# Side-chain swaps in a minibinder for L-threonylcarbamoyladenylate synthase

The target is L-threonylcarbamoyladenylate synthase from Mollicutes.

Target sequence: MLKDHEENKAIELLKQNKIIILPTDTIYGLSAVYTLENEKEINRVKKADLNKRLIILISSLDQLQDVDVVDETDKELLLSERPTTVIFKTKDSSIAVRLVKRQDIKNIINKVGPIISTSVNFHKSKPLKTKVDLENFNKDIVVFFDKELNASASRIYDSINKKYIR

Starting binder: MKKDKKKLEEFLKEVQEYSDKTPLRNLDYSKIFGLFDKYDIDVEDFFETYPDIVDKNPYMNNVVDDYMNH

Backbone model:
Amino acid sequence: MLKDHEENKAIELLKQNKIIILPTDTIYGLSAVYTLENEKEINRVKKADLNKRLIILISSLDQLQDVDVVDETDKELLLSERPTTVIFKTKDSSIAVRLVKRQDIKNIINKVGPIISTSVNFHKSKPLKTKVDLENFNKDIVVFFDKELNASASRIYDSINKKYIR
Amino acid sequence: MKKDKKKLEEFLKEVQEYSDKTPLRNLDYSKIFGLFDKYDIDVEDFFETYPDIVDKNPYMNNVVDDYMNH
């Protein structure tokens, strides 16, 4: 788990619209407050299409209203013991959301609101896992490292089509 | 083999039609997964079998990144 001063530093940087690298329940993620501009900048850093849609992390079900979800049916799946991403309906589209379980990251998201999270890699490369590789990914991005993460990817449930994708 | 190619061509045609009318920023994940379901195409098998098609299509790329990395 991240120490209190590390949580506070992460909150400070996120509130400044900085991209940081945070541990999650599965892998390390490039992270920023959920805005269109920050999502484009993460995609630019990854040398990916600027308009790619990324997964959003929340700390509580109440934050679903902060990401424009119009139909919260199946939201209880976000509370599953196994990390579970749910695709929800928005006004004109959909959004992929996951509720974070590790308390240190919940504390951060409680303070800054929903955050973008995506793997630490350039487009089409495997996600980076080691402290050295994460720190060498981009010199301008602060890395919050506690241990190597080797958990399985989350389940994905499509709440619109009512089926598991995996 | 021949009928698999026709099914693939029809699937890709519908993906292209969706892409033509929908900016990538507005990508609806359920539309893409719905097309896989409509044509009875397994998502994981498709990504493994046709990586060049996925690489050239930004809508497919977005789906693969979410599927494979989270």

The structures and binding effects below may be plausible, but all are computed predictions, not measurements.

## Helix 5 and the loop before helix 2

Round 1 is N62W, which is predicted to leave the binder on par with the starting design for binding the target. In helix 5, binder N62 rests against target K52 and hydrogen-bonds to the backbone of target R53. Tryptophan keeps the packing and drops the bond. New contacts elsewhere, from binder E44 to target R166 and from binder H70 to target T24 and T26, may compensate. The swap is not kept.

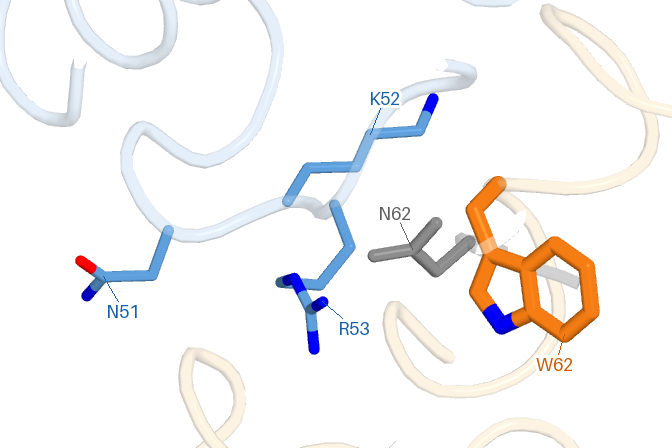
N62W beside target N51, K52 and R53, with the old side chain gray, the new one orange and target residues blue. Only one of the repeated predictions is pictured each time, with dashes for its possible hydrogen bonds; the description keeps to bonds found in a majority of the models.

Round 2 makes the D28E mutant, and predicted binding is sharply diminished. The binder's loop aspartate sits against target S93 and hydrogen-bonds to target S94, whereas the glutamate variant cannot be placed reliably. The charge is unchanged, so the likely problem is one extra methylene in a spot suited to a short side chain. D28 stays.

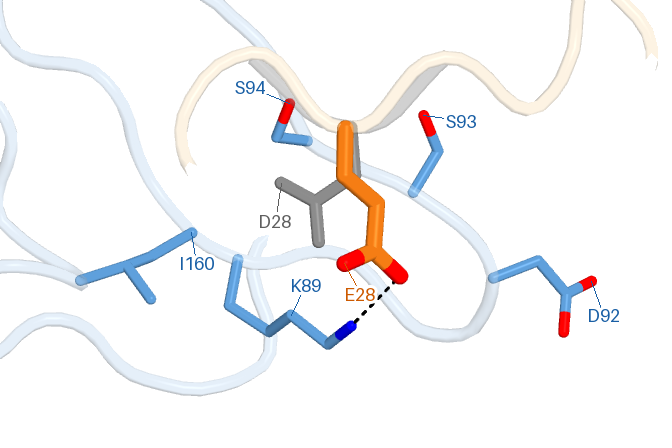
D28E with target D92, S93, S94 and I160.

In round 3, the modelled interface after M68R is about as stable as before. This helix 5 methionine only grazes target R166, and arginine merely brushes target A153 and R166. Neither seems engaged enough for its chemistry to matter, and M68 stays.

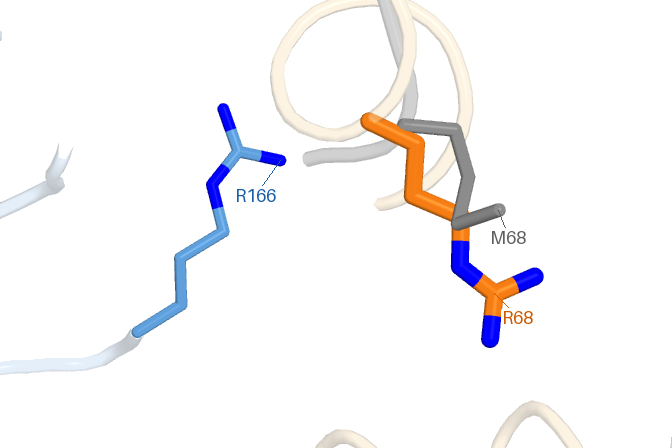
M68R next to target R166.

## Helix 2 and its neighbouring loop

Round 4 brings D37W, computed to be probably indistinguishable from the best design so far. Binder D37, in helix 2, forms a salt bridge with target K163. Tryptophan instead spreads across target D158, N161, K163 and I165. Binder H70 gains target T24 and T26, while binder Y29 loses target A96 and binder D66 loses target I55. It looks like an even trade, and D37 stays.

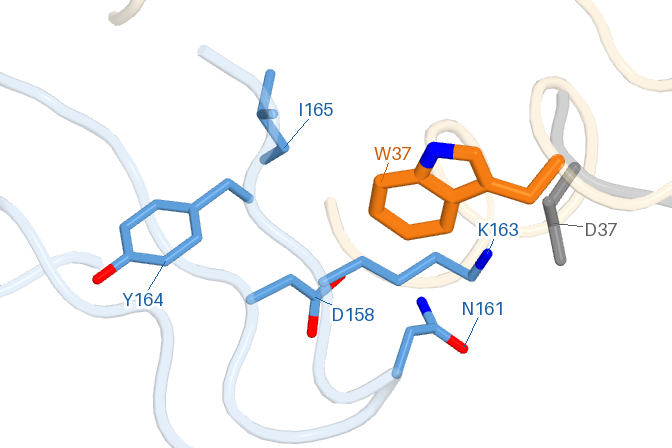
D37W with target D158, N161, K163 and I165.

In round 5, L27E is expected to make the binder far inferior to the best design so far. Binder L27 hydrogen-bonds to target R53 and S93 through its backbone, yet the glutamate variant has no dependable pose. Glutamate has the same backbone, so those bonds alone don't explain it. Perhaps a charge in place of leucine unsettles the loop shape that presents them. L27 stays.

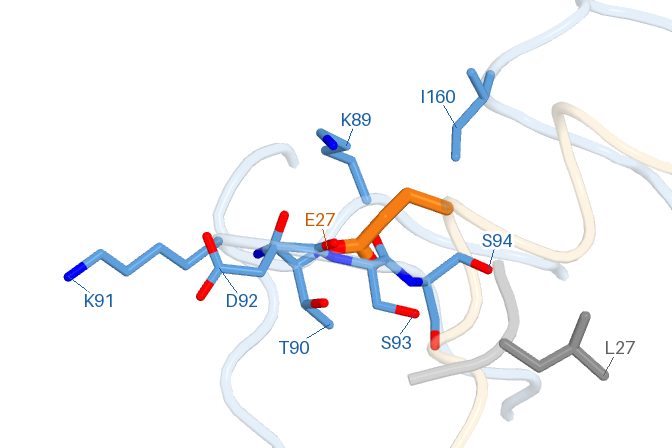
L27E laid onto the earlier design's pose, near target K89, D92, S93 and S94.

Round 6 gives the F33V mutant, with diminished predicted binding. From helix 2, binder F33 lies against target I87 and I165, and with valine the pose becomes uncertain. Valine is still hydrophobic, but it is probably too short to cover both isoleucines, and its branched shape is less at home in a helix. The swap is dropped.

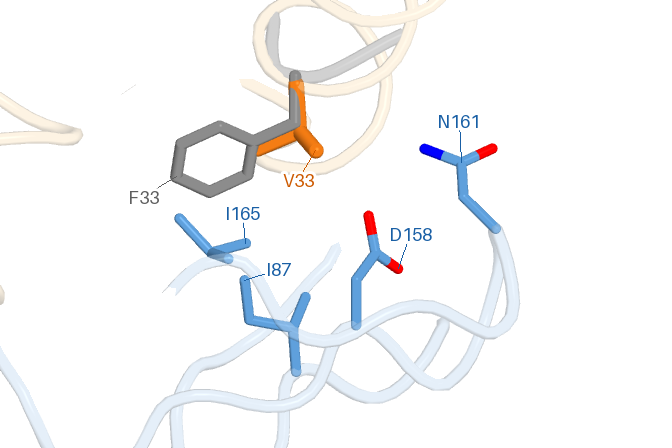
F33V with target I87, D158, N161 and I165.

After F33R in round 7, the modelled interface is far less stable. Again no reliable pose replaces the ring's packing against target I87 and I165. Arginine has the length valine lacks, but would bring a charge to a greasy patch. Together, the two swaps suggest a need for both bulk and hydrophobicity, and F33 stays.

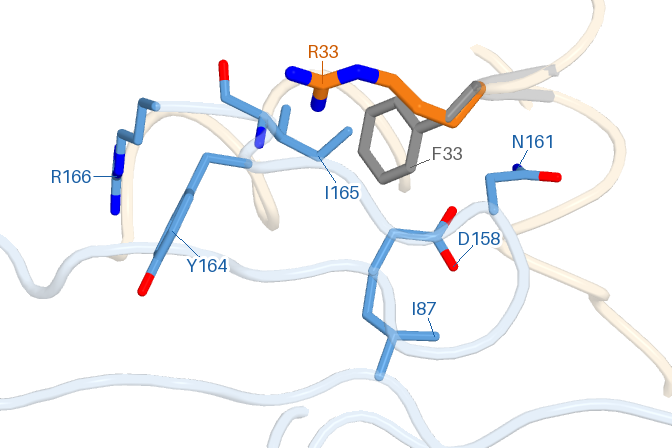
F33R laid onto the earlier design's pose, near target I87, I165 and R166.

## The N-terminus and helix 4

Round 8 is K3L, predicted to be probably tighter than the best design so far. Neither lysine nor leucine holds a steady target contact from this N-terminal loop, and the one change at the interface is a lost hydrogen bond between binder N61 and target H123. The contacts don't explain the gain. K3L is carried forward.

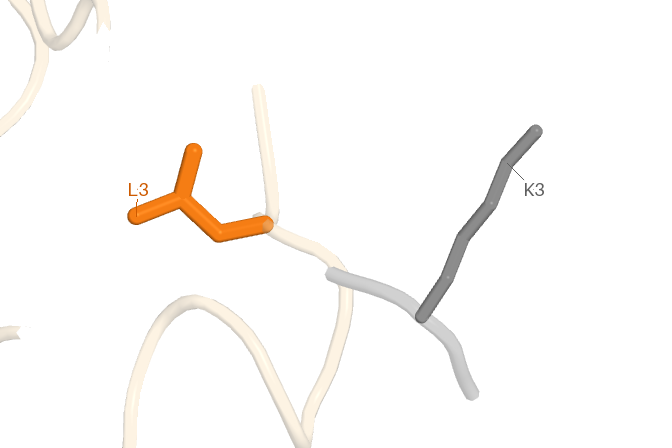
K3L with the old binder laid onto the new pose and no target residue close enough to draw.

In round 9, D55E leaves predicted binding on par with the best design so far. In helix 4, binder D55 packs against target K124 and forms a salt bridge with it, while the longer glutamate only skims that lysine. Giving up the pair costs nothing evident, which suggests it contributes little here. The swap is not kept.

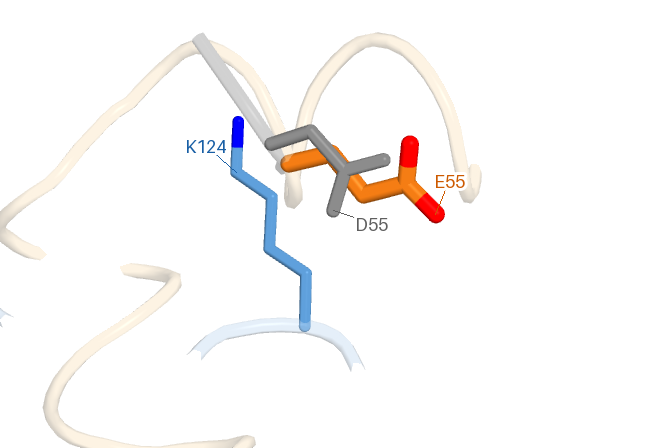
D55E beside target K124.

## Around target N51, R53 and S93

Round 10 makes the N26T mutant, and predicted binding is preserved. This binder loop residue hydrogen-bonds to target S93 through its backbone, which threonine does just as asparagine did. The bond from binder N61 to target H123 also returns, without apparent benefit. N26 stays.

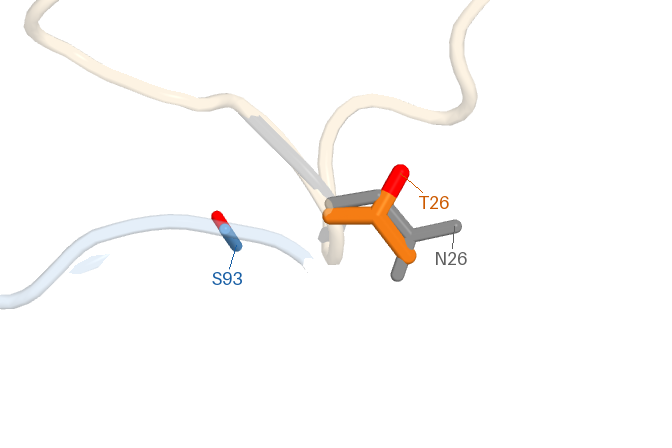
N26T beside target S93.

In round 11, the interface after N62D is computed to be less stable. Aspartate still leans on target K52 but loses the hydrogen bond to the backbone of target R53, consistent with its lack of an amide donor. Tryptophan lost that bond without a net penalty, though, so the bond can't be the whole story. A carboxylate may be unwelcome beside a backbone carbonyl, and it brings no compensating contacts. N62 stays.

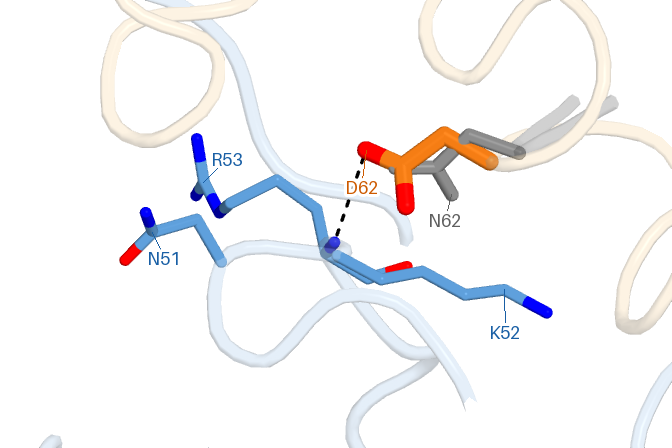
N62D with target N51, K52 and R53.

Round 12 brings R25E, modelled as probably far looser than the best design so far. The binder's loop arginine packs against target N51 and hydrogen-bonds to it, and the glutamate variant finds no trustworthy pose. In the starting complex R25 also pairs with target E39, so reversing the charge may add repulsion on top of removing a long hydrogen-bond donor. R25 stays.

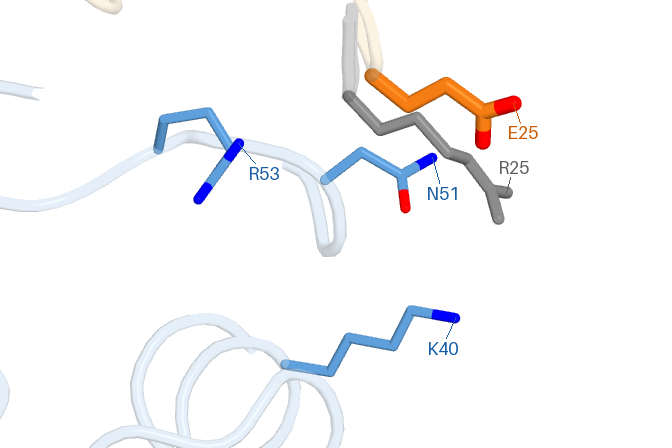
R25E with target K40, N51 and R53.

## Helix 5 against the target's strands

In round 13, Y67F is predicted to make the binder superior to the best design so far. Binder Y67 contacts target I156, while phenylalanine reaches target I55, I87 and A96 as well. The backbone hydrogen bond to target R166 survives. Removing the hydroxyl plausibly lets the ring settle among these nonpolar strand residues without burying a polar group. Y67F is carried forward with K3L.

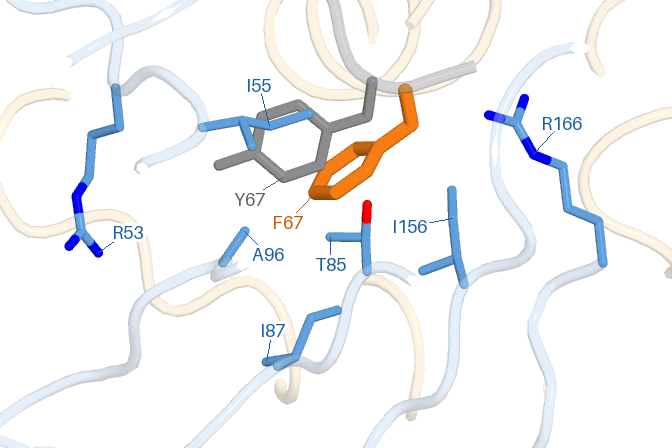
Y67F with target I55, I87, A96, I156 and R166.

Round 14 gives the D66L mutant, with enhanced predicted binding. Binder D66 lies against target L54 and I55, hydrophobic company for a carboxylate, and leucine contacts target A96 instead. Shedding that charge is a likely source of the gain, although much else shifts. Binder F67 trades target I55 for I165, binder S30 gains a hydrogen bond to target D158, and binder N62 packs against target R53. Binder V43 and E44 let go of target I165 and R166, respectively. D66L is kept.

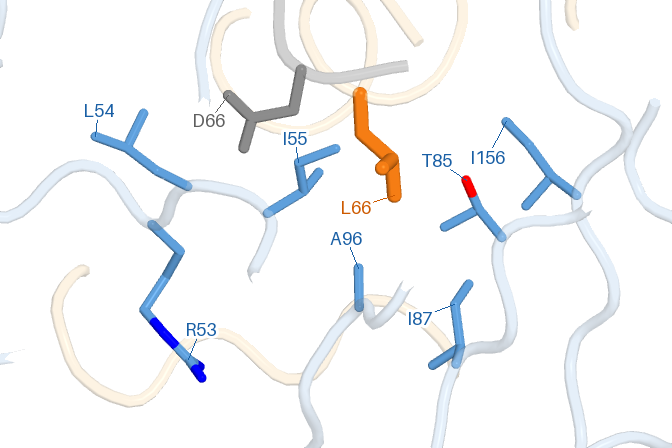
D66L with target L54, I55, I87 and A96.

## The loop, helix 2 and position 61

After D28S in round 15, the modelled interface is about as stable as before. Serine only grazes target S93 and S94, giving up aspartate's hydrogen bond. Binder L27 loses its backbone bond to target R53, and at target K124 a salt bridge from binder D52 appears as packing by binder D55 goes. Since serine is tolerated and glutamate is not, size seems to matter more than charge at position 28. D28 stays.

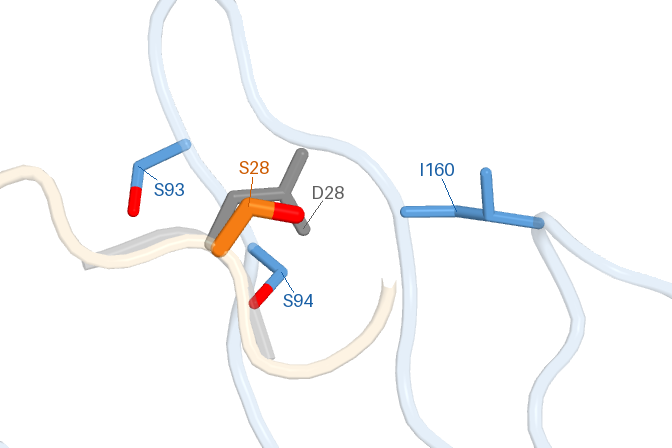
D28S with target S93, S94 and I160.

Round 16 combines F33V+D37E+N61A, predicted to be probably far looser than the best design so far. Binder V33 touches target I165 but no longer I87, binder E37 keeps the salt bridge to target K163, and binder A61 loses the hydrogen bond to target H123. Elsewhere, binder S30, D55 and L66 lose contacts, while binder R25 pairs with target E39 but also crowds the like-charged target R53. F33V is a suspect because it hurts alone, but this round cannot apportion blame. None of the three is kept.

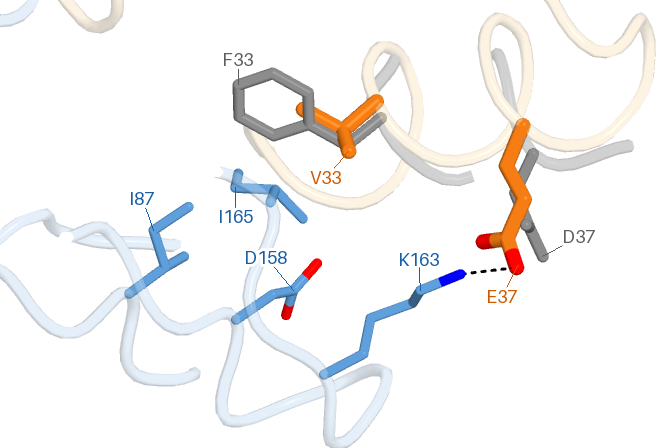
F33V and D37E with target I87, D158, K163 and I165.

## The C-terminus and helix 4

In round 17, D55E+F67Y+H70Q is expected to make the binder superior to the best design so far. Binder E55 keeps the packing and salt bridge with target K124 but drops aspartate's contacts with target H123. At binder position 67, both rings now lie against target I165 and R166 and make the same backbone bond to R166. Binder Q70 still touches target I55, loses target T118 and adds a backbone hydrogen bond to target T26.

It is tempting to credit H70Q, since D55E alone was neutral and phenylalanine earlier beat tyrosine. Those comparisons predate D66L, however, and H70Q is never tested alone. All three swaps are carried forward.

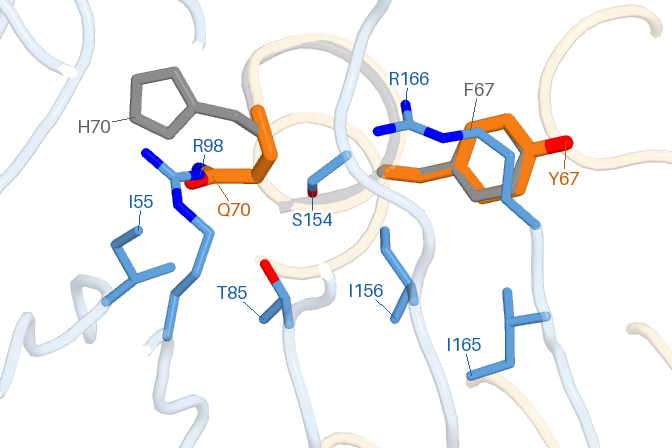
H70Q and F67Y with target I55, R98, S154, I165 and R166.

Round 18 makes the N69Y mutant, and predicted binding is preserved. In the binder's tail, N69 only brushes target I27, S119, N121 and P127, whereas tyrosine rests on P127. The backbone of binder Q70 meanwhile switches its hydrogen bonding from target T26 to target R98 and S154. Aromatic rings often pair well with proline, but here the tail seems to exchange one comparable arrangement for another. N69 stays.

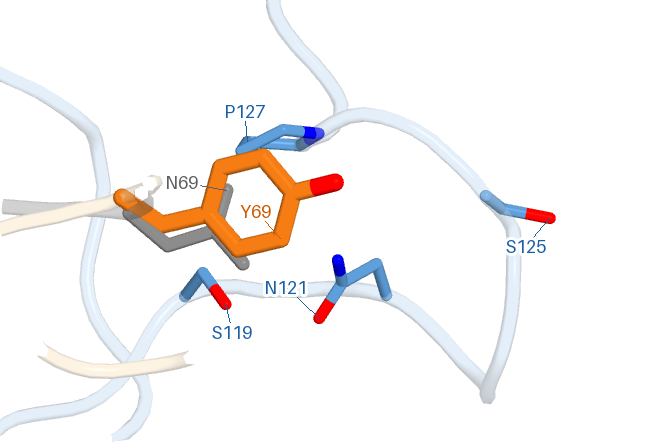
N69Y with target S119, N121, S125 and P127.

In round 19, the interface after E55R is computed to be about as stable as before. Arginine loses the salt bridge to target K124 but still packs against it. If even a charge reversal is tolerated, that ion pair probably carries little weight. E55 stays.

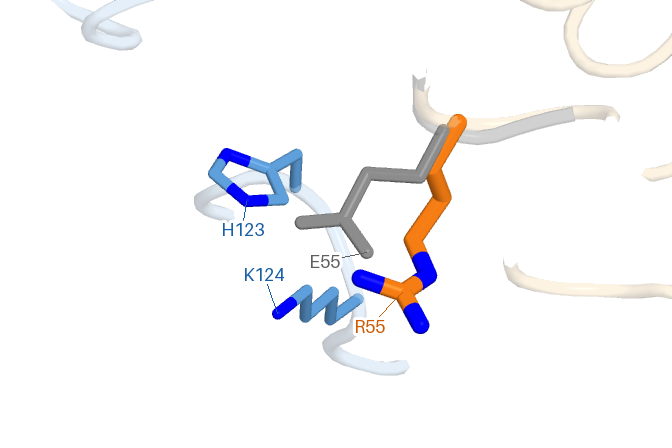
E55R beside target H123 and K124.

## The whole interface

The best design overall comes from round 17 and is predicted to bind far better than the start. It carries K3L+D55E+D66L+H70Q, with position 67 back at tyrosine.

Final binder: MKLDKKKLEEFLKEVQEYSDKTPLRNLDYSKIFGLFDKYDIDVEDFFETYPDIVEKNPYMNNVVDLYMNQ

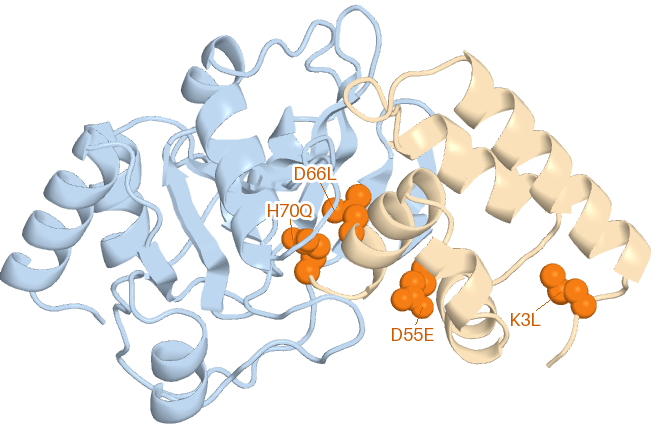
The final complex, with the target pale blue, the binder pale orange and the side chains that differ from the start as orange spheres.

The predictions favor preserving the binder's stretch from L24 to F33, where the single swaps with the largest penalties fall. They prefer arginine at 25 beside target N51, leucine at 27, and a short side chain at 28 next to target S93 and S94. Binder Y29, never varied, combines hydrogen bonds with packing against target I87, I95 and A96. Position 33 does best with a large hydrophobic ring spanning target I87 and I165.

On helix 5, the predictions favor a neutral residue at 62 near target K52 and R53, and leucine over aspartate at 66 against the target's nonpolar strand residues. Both aromatic rings at 67 appear in improved designs, though phenylalanine wins the only isolated comparison. Glutamine at 70 is supported only as part of a combination, and leucine at 3 helps for reasons the contacts don't show.

Binder positions 26, 37, 55, 68 and 69 tolerate the single swaps tried, so an added contact or a lost salt bridge is a poor guide by itself. What the predictions advise against is glutamate at 25, 27 or 28, aspartate at 62, and a small or charged side chain at 33.